Substitutions in a minibinder against meiosis-specific nuclear structural protein 1

The target is meiosis-specific nuclear structural protein 1, shown in what may be only part of its sequence: MRARMMRARTREERMFKQIFEEGIELQKARFREERAYAKELRQEHQRKHRDELESMENYYKNQFSLLAETLAQERHEIQVRKKAQEKALQKMKRELRSKMEREIGELQKIIIQNDDDDYFWDLEAERLRGKVQMASFQYSTSHLP

The starting minibinder is: GDDDDDEEKRKKIKQTMTILLIQLRQAIFNLQVAVNDPDVTDKEVAKILAEIMLLLELLKLYKKLKKNGGNDEKVEKEIAKTYKELIKVLKQ

Backbone model:
Amino acid sequence: MRARMMRARTREERMFKQIFEEGIELQKARFREERAYAKELRQEHQRKHRDELESMENYYKNQFSLLAETLAQERHEIQVRKKAQEKALQKMKRELRSKMEREIGELQKIIIQNDDDDYFWDLEAERLRGKVQMASFQYSTSHLP
Amino acid sequence: GDDDDDEEKRKKIKQTMTILLIQLRQAIFNLQVAVNDPDVTDKEVAKILAEIMLLLELLKLYKKLKKNGGNDEKVEKEIAKTYKELIKVLKQ
Repeated sequence: MRARMMRARTREERMFKQIFEEGIELQKARFREERAYAKELRQEHQRKHRDELESMENYYKNQFSLLAETLAQERHEIQVRKKAQEKALQKMKRELRSKMEREIGELQKIIIQNDDDDYFWDLEAERLRGKVQMASFQYSTSHLP
Repeated sequence: GDDDDDEEKRKKIKQTMTILLIQLRQAIFNLQVAVNDPDVTDKEVAKILAEIMLLLELLKLYKKLKKNGGNDEKVEKEIAKTYKELIKVLKQ
């Protein structure tokens, strides 16, 4: 009777100890799995954030590249217009100079024929005043808003 | 003689009026170029206009001097004054 009770108690204690130890090992295994899963989630979150930052960087790089290209095109167009304006101005100066030289040559002949004629000098002075008034008017109107 | 001196003076006045008219044409050409040049300032245009006005005044005075036979001290004095003003404008 006593020996059987001792054997039963000892078997019960081994069984309880085994159950307890298995319970602890299950807890450790679940903890390892939970830590591994948490690590995976952290790594995935970090990858997603890195991809989002990279995508944003690429977007802004593309936007700056488009802006730089637009500004370069605008600078080129401004330079083309400036060169065209300079060429047109130089052409106008050459044409006016040629016209002026021709008119002075003709004027010298007319003066020799008319230098005693007060009417000629009055007419010529009035004609030149008219040219000045026209140029002055043109200048004033070219500065209107 | 005295007649030769008067003829020489009258010829000199005509020559000067011719030079003034040519200078006036050149100044008006400069004005026409300047009003079409976007780099030209209001000050530069005003300078050319002042030159033109003084040249026109000189031409008027020399015409009056020619009418008076080249012997008008009052007109000669005004001519000298106007030349001084013209030189000041050209030196700006």

All structures and binding outcomes described here come from a model, and none has been measured.

The first mutant makes two substitutions in the binder, R10→Q and K67→V, and its predicted affinity is lower. R10, on the binder's first helix, forms a salt bridge with target D116, while K67, on the second helix, grazes target D118. The mutant has no reliable bound structure. Removing two positive charges beside an acidic patch is a plausible cause, though their effects cannot be separated. The starting design remains the parent sequence, the one from which new mutants are made and against which they are compared.

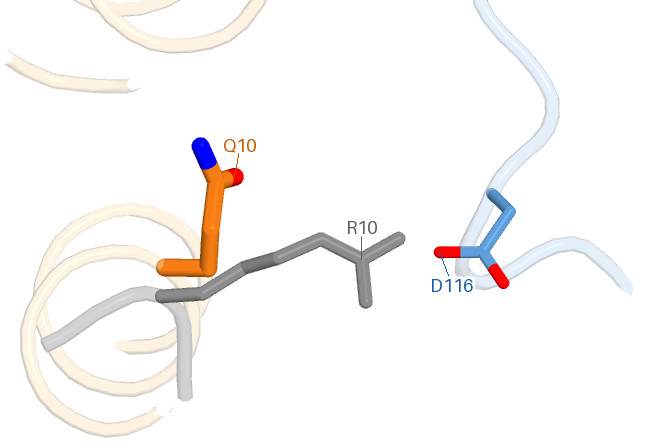
R10→Q is shown near target D116, with the old side chain gray, the new one orange and target residues blue. Each close-up shows one of several predicted models, with close polar atoms joined by dashes; only those that persist from model to model count as bonds in the text.

Combining L21→N with F29→Q is predicted to be very harmful. In the parent sequence, binder L21 nestles among target L107, I111, W121 and E124, and F29 lies against target L96, R97 and M100. The model cannot settle on a placement for the mutant. Amides need hydrogen-bond partners when buried, and these largely nonpolar sites probably offer too few.

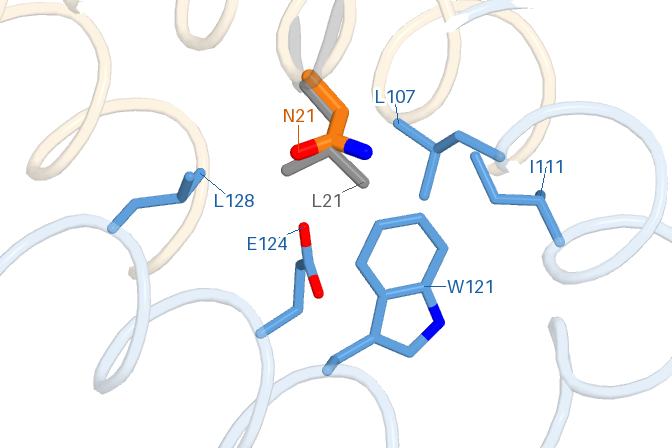
L21→N is overlaid on the earlier complex, among target L107, I111, W121, E124 and L128.

The set L21→Y, I28→L, V33→D and K63→E is computed to be strongly unfavorable, and its binding geometry is uncertain. Tyrosine may crowd the site that L21 fills, and leucine changes the shape that I28 presents to target L128, K131 and V132. V33 touches target K93, so an acid there seems reasonable, but E63 replaces a salt bridge to target D122 with a likely repulsion. No single substitution can be blamed, and all are dropped.

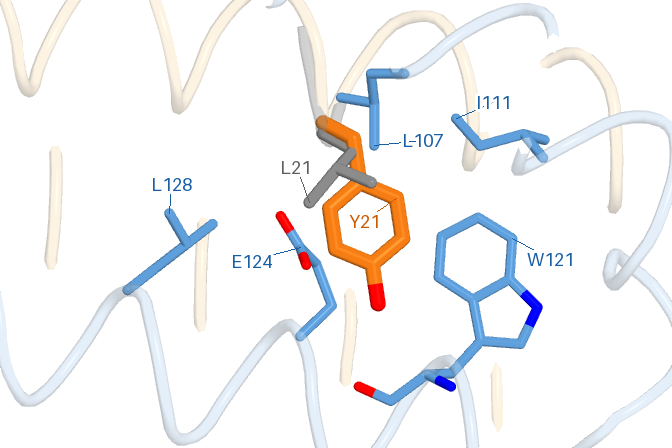
L21→Y is superposed on the earlier complex beside target L107, I111, W121, E124 and L128.

With F29→Y alone, predicted affinity is higher. The tyrosine ring meets the same target residues as phenylalanine did, L96, R97 and M100, while far away binder K66 trades its salt bridge with target D116 for one with D118. The contacts do not explain the gain, although a hydroxyl may suit a site bordered by polar groups. Y29 enters the parent sequence.

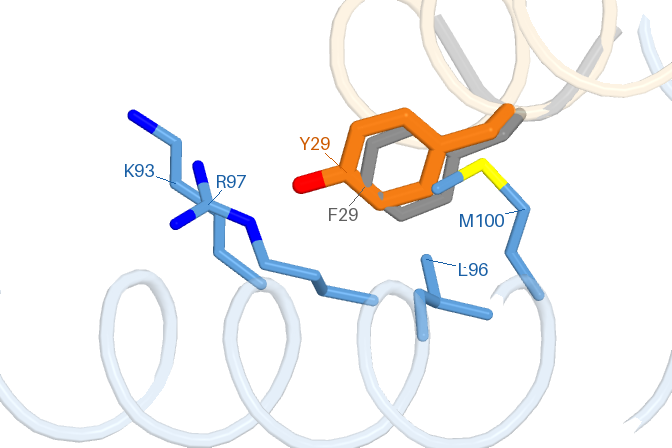
F29→Y is shown with target K93, L96, R97 and M100.

Predicted affinity is much lower after L31→I. Binder L31, on the first helix, rests against target V132 and A135, and the mutant gives no dependable complex. The two residues are isomers, but isoleucine branches next to the backbone, which suggests that shape matters here beyond hydrophobicity. Leucine stays.

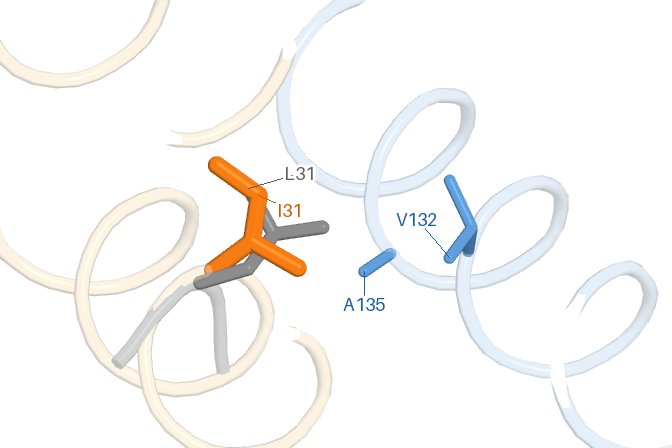
L31→I is overlaid on the earlier complex next to target V132 and A135.

Shortening a nearby side chain, I28→V, is also computed to be highly unfavorable. I28 fits against target L128, K131 and V132, whereas the valine mutant cannot be placed with confidence. Valine is just one carbon smaller, so the parent sequence probably depends on filling this space closely.

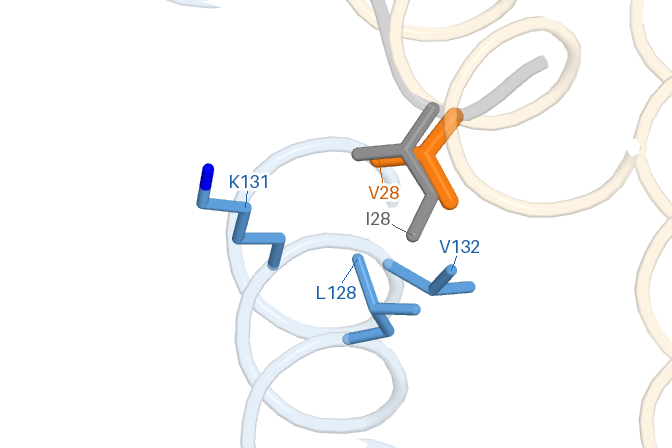
I28→V is shown with target L128, K131 and V132.

Together, Q26→K and K63→M are predicted to be helpful. On the first helix, K26 keeps glutamine's contact with target M100 and also reaches I104, presumably using the hydrocarbon part of its side chain. On the second, K63 had touched target D118 and paired with D122, whereas M63 lies along W121, D122 and A125. Added nonpolar contact may outweigh the lost salt bridge, but neither substitution is tested alone. Both are carried forward.

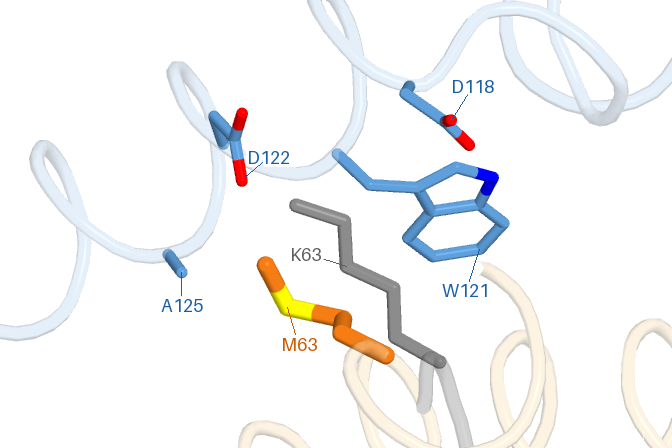
K63→M is shown beside target D118, W121, D122 and A125.

A mutant carrying R25→M, V33→E, D42→W and M63→Y has far lower predicted affinity. Binder M25 still meets target I104 and L107 but loses arginine's salt bridge to E124 and its contact with L128. E33 touches target K93, as valine did, without forming a salt bridge. W42 gives up a hydrogen bond to target Y139 for a glancing contact, and Y63 shifts from target D122 and A125 toward D118. The lost polar interactions may add up, and the parent sequence is unchanged.

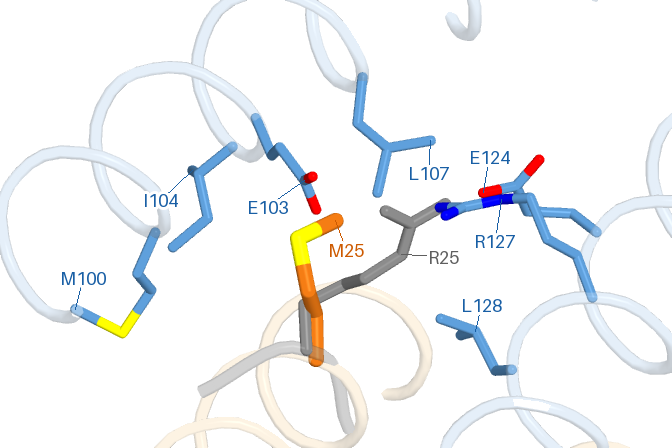
R25→M is shown among target M100, E103, I104, L107, E124, R127 and L128.

The single substitution R25→Y is computed to be favorable. Arginine on the binder's first helix pairs with target E124 but also sits near the positive charge of K131. Tyrosine keeps the contacts with target I104, L107 and L128, adds E103, and hydrogen-bonds to both E124 and R127. A neutral ring with a polar tip seems to serve both the hydrophobic residues and their mixed-charge border, without the repulsion. Y25 joins the parent sequence.

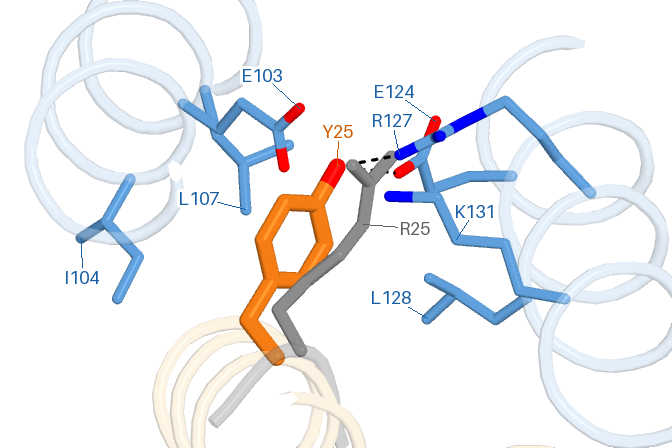
R25→Y is shown with target E103, I104, L107, E124, R127, L128 and K131.

L56→F is predicted to be harmless, with no clear gain. Leucine on the second helix only skims target A125 and R129, while phenylalanine sits firmly against both and extends to L128 and V132. However, binder L59 loses contact with target W121, and K67 loses a salt bridge to target D122. The gains and losses may cancel, and the parent sequence keeps L56.

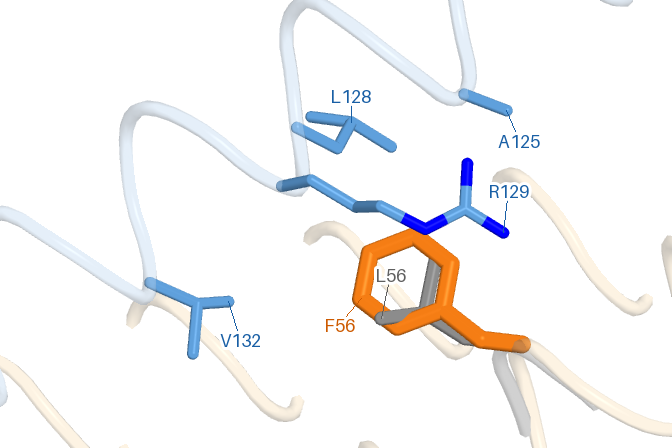
L56→F is shown against target A125, L128, R129 and V132.

When T18→E accompanies Y29→F, predicted affinity is lower. Binder E18 still touches target I111, which now puts a charge beside a hydrophobic side chain. F29 retains target M100 but lets go of L96 and R97. The result agrees with the earlier preference for tyrosine at 29, though glutamate may share the cost. Neither substitution is kept.

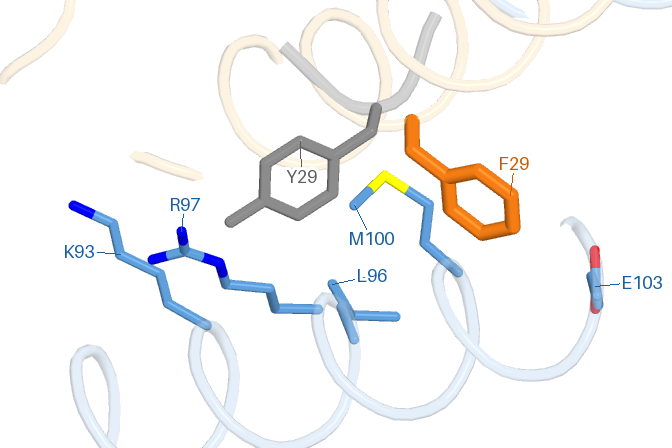
Y29→F is shown near target K93, L96, R97, M100 and E103.

Two second-helix substitutions, L56→V and K67→Y, are computed to be very unfavorable. Valine loses even the light contact that L56 makes with target A125 and R129. In the parent sequence K67 lies against target D118 and forms a salt bridge with D122, while tyrosine merely brushes D118. Both positions withdraw from the target, which may explain the decline, and the mutant is set aside.

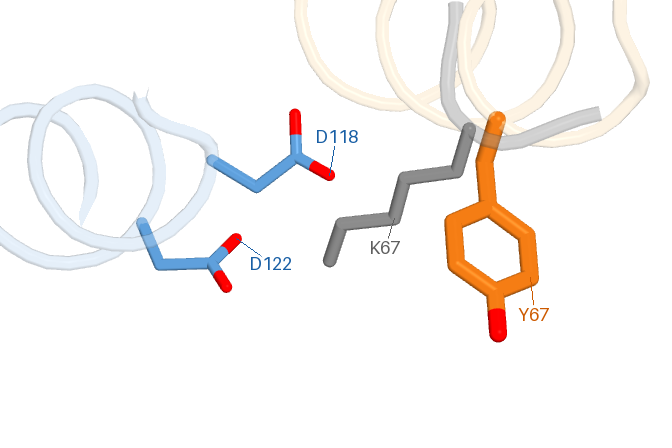
K67→Y is shown beside target D118 and D122.

Predicted affinity is much lower for L21→R, K26→L, L31→Y and L59→F in combination, and no trustworthy complex emerges. Arginine brings a charge into L21's mostly hydrophobic site, and leucine shortens the side chain that spans target M100 and I104. Tyrosine and phenylalanine add bulk where binder L31 meets target A135 and L59 meets W121. Any of these could disturb the fit, and none is retained.

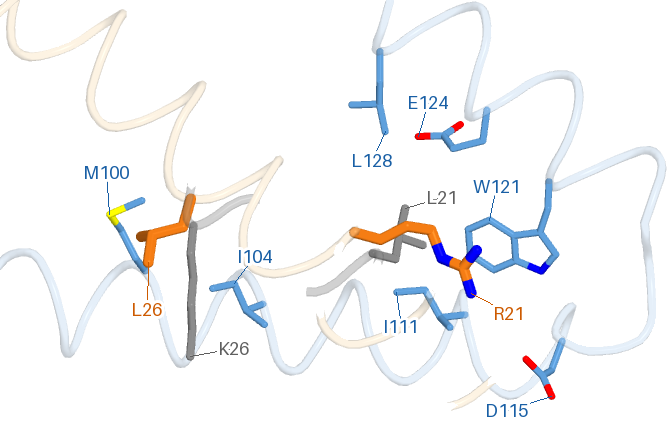
L21→R and K26→L are shown with target M100, I104, I111, D115, W121, E124 and L128.

The group L21→A, D37→N, V45→A and L56→K is predicted to be severely harmful, leaving the binder's position unresolved. The alanines probably open gaps, at 21 against target L107 and W121 and at 45 against target Y139. Asparagine removes the charge with which D37, in a binder loop, pairs with target K93, and K56 would put a positive charge near target R129. The parent sequence stands. Every mutant that replaces L21 has fared poorly, but each has carried other substitutions too.

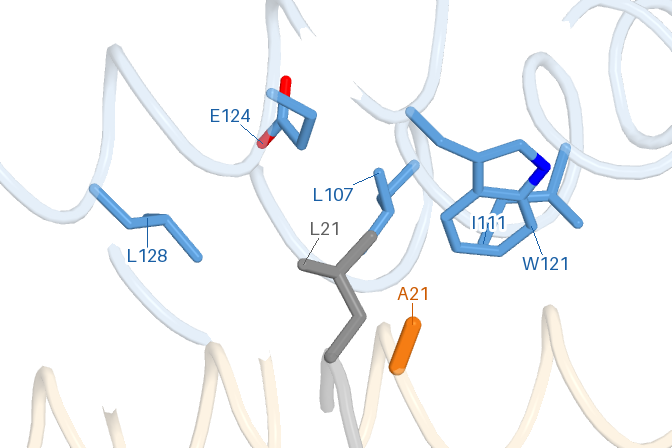
L21→A is superposed on the earlier complex among target L107, I111, W121, E124 and L128.

M17→F with I22→E gives far lower predicted affinity. On the first helix, M17 leans on target W121, and I22 meets target I104 and Q108. The model finds no convincing arrangement for the mutant. A rigid ring may fit less easily than flexible methionine, and a carboxylate is a poor partner for I104, so either could be responsible. Both are discarded.

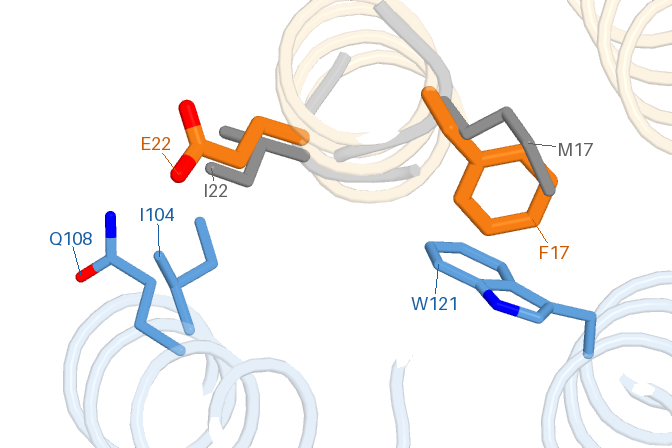
M17→F and I22→E are overlaid on the earlier complex near target I104, Q108 and W121.

The combination R10→K, N36→F, P38→Q and L56→F is computed to be favorable. At the end of the first helix, F36 keeps asparagine's contact with target M92 and adds L96. Binder K10 and Q38 come lightly against target D116 and target S142 and H143, respectively, where their predecessors in the parent sequence had no lasting contact. F56 again covers target A125, L128, R129 and V132, and Y29 gains a hydrogen bond to the backbone of target K93. Since L56→F alone was neutral, the gain probably needs at least one of the others, with the hydrophobic contact of F36 a reasonable but unproven candidate. All four pass into the parent sequence.

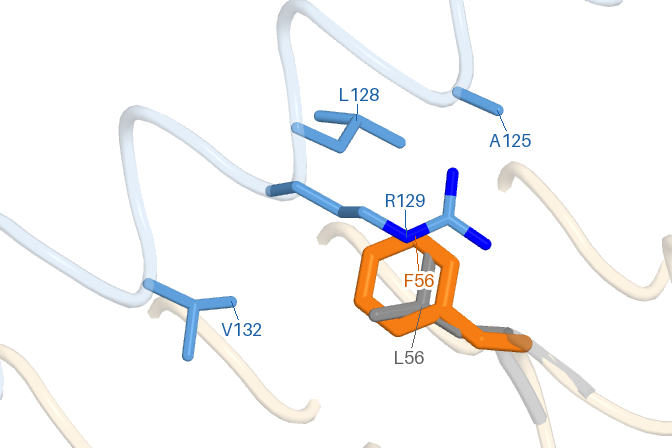
L56→F is shown with target A125, L128, R129 and V132.

For Y29→R, predicted affinity is lower. Arginine keeps target M100 and gains a salt bridge with E103, but it approaches the like charge of K99. It also abandons tyrosine's contacts with target L96 and R97 and the hydrogen bond to the K93 backbone. The new ion pair apparently cannot repay these losses, so Y29 remains.

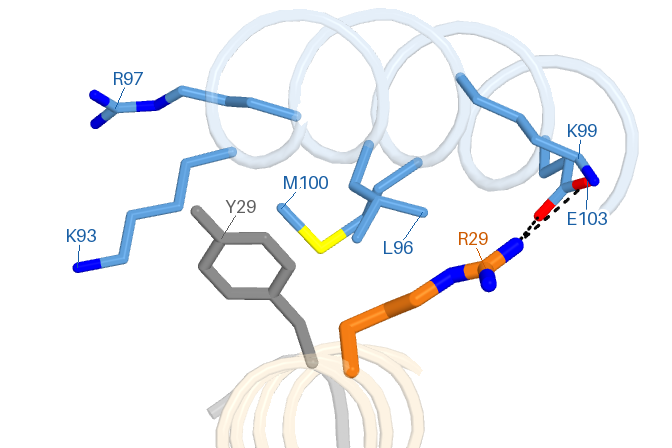
Y29→R is shown among target K93, L96, R97, K99, M100 and E103.

Pairing K14→L with V40→K leaves predicted affinity about the same. Binder K14 forms salt bridges with target D115 and D116, whereas leucine touches D115 and W121. In the loop, K40 grazes target Y139, as valine did, and also H143. Nonpolar contact may compensate for the lost salt bridges, but the parent sequence is not replaced.

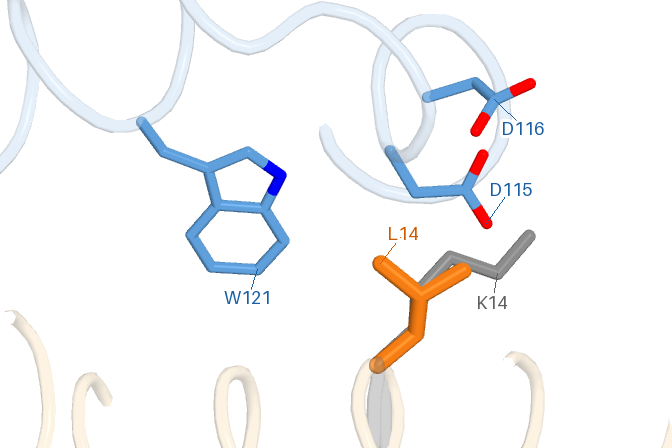
K14→L is shown near target D115, D116 and W121.

The best design overall is therefore the mutant that introduced F36, and its predicted affinity is much higher than that of the starting design. It has a confidently modelled interface and carries R10→K, R25→Y, Q26→K, F29→Y, N36→F, P38→Q, L56→F and K63→M.

Its sequence is: GDDDDDEEKKKKIKQTMTILLIQLYKAIYNLQVAVFDQDVTDKEVAKILAEIMLLFELLKLYMKLKKNGGNDEKVEKEIAKTYKELIKVLKQ

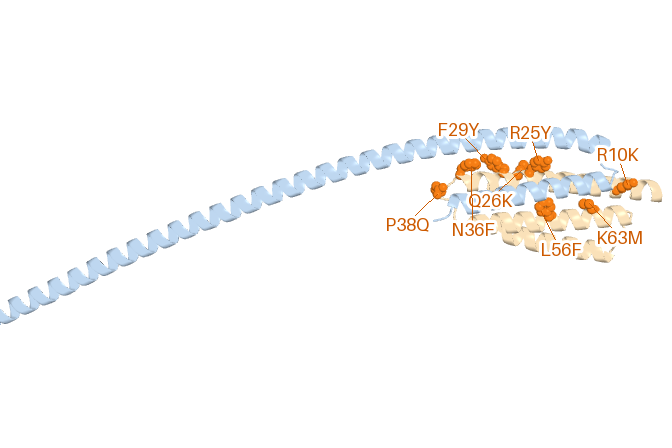
The whole final complex is shown with the target pale blue, the binder pale orange and the side chains that differ from the start as orange spheres.

Against this target, the predictions favor a first binder helix with closely fitted hydrophobic side chains. The clearest cases are isoleucine at 28 and leucine at 31, facing the target surface from L128 to A135. Combined mutants also argue, less directly, for keeping M17, L21 and I22. Tyrosine is favored at binder positions 25 and 29, where the ring covers nonpolar surface and the hydroxyl can reach polar partners.

Around this core, the predictions support K26, F36 and M63, though only in combination with other substitutions, and they accept leucine or phenylalanine at 56. Positive side chains at binder positions 66 and 67 appear to suit the target's acidic stretch from D116 to D122, while the salt bridges at 14 seem replaceable. The modelled outcomes advise against shrinking or rebranching the core side chains, putting charges or amides into hydrophobic sites, and trading a well-seated aromatic ring for a salt bridge.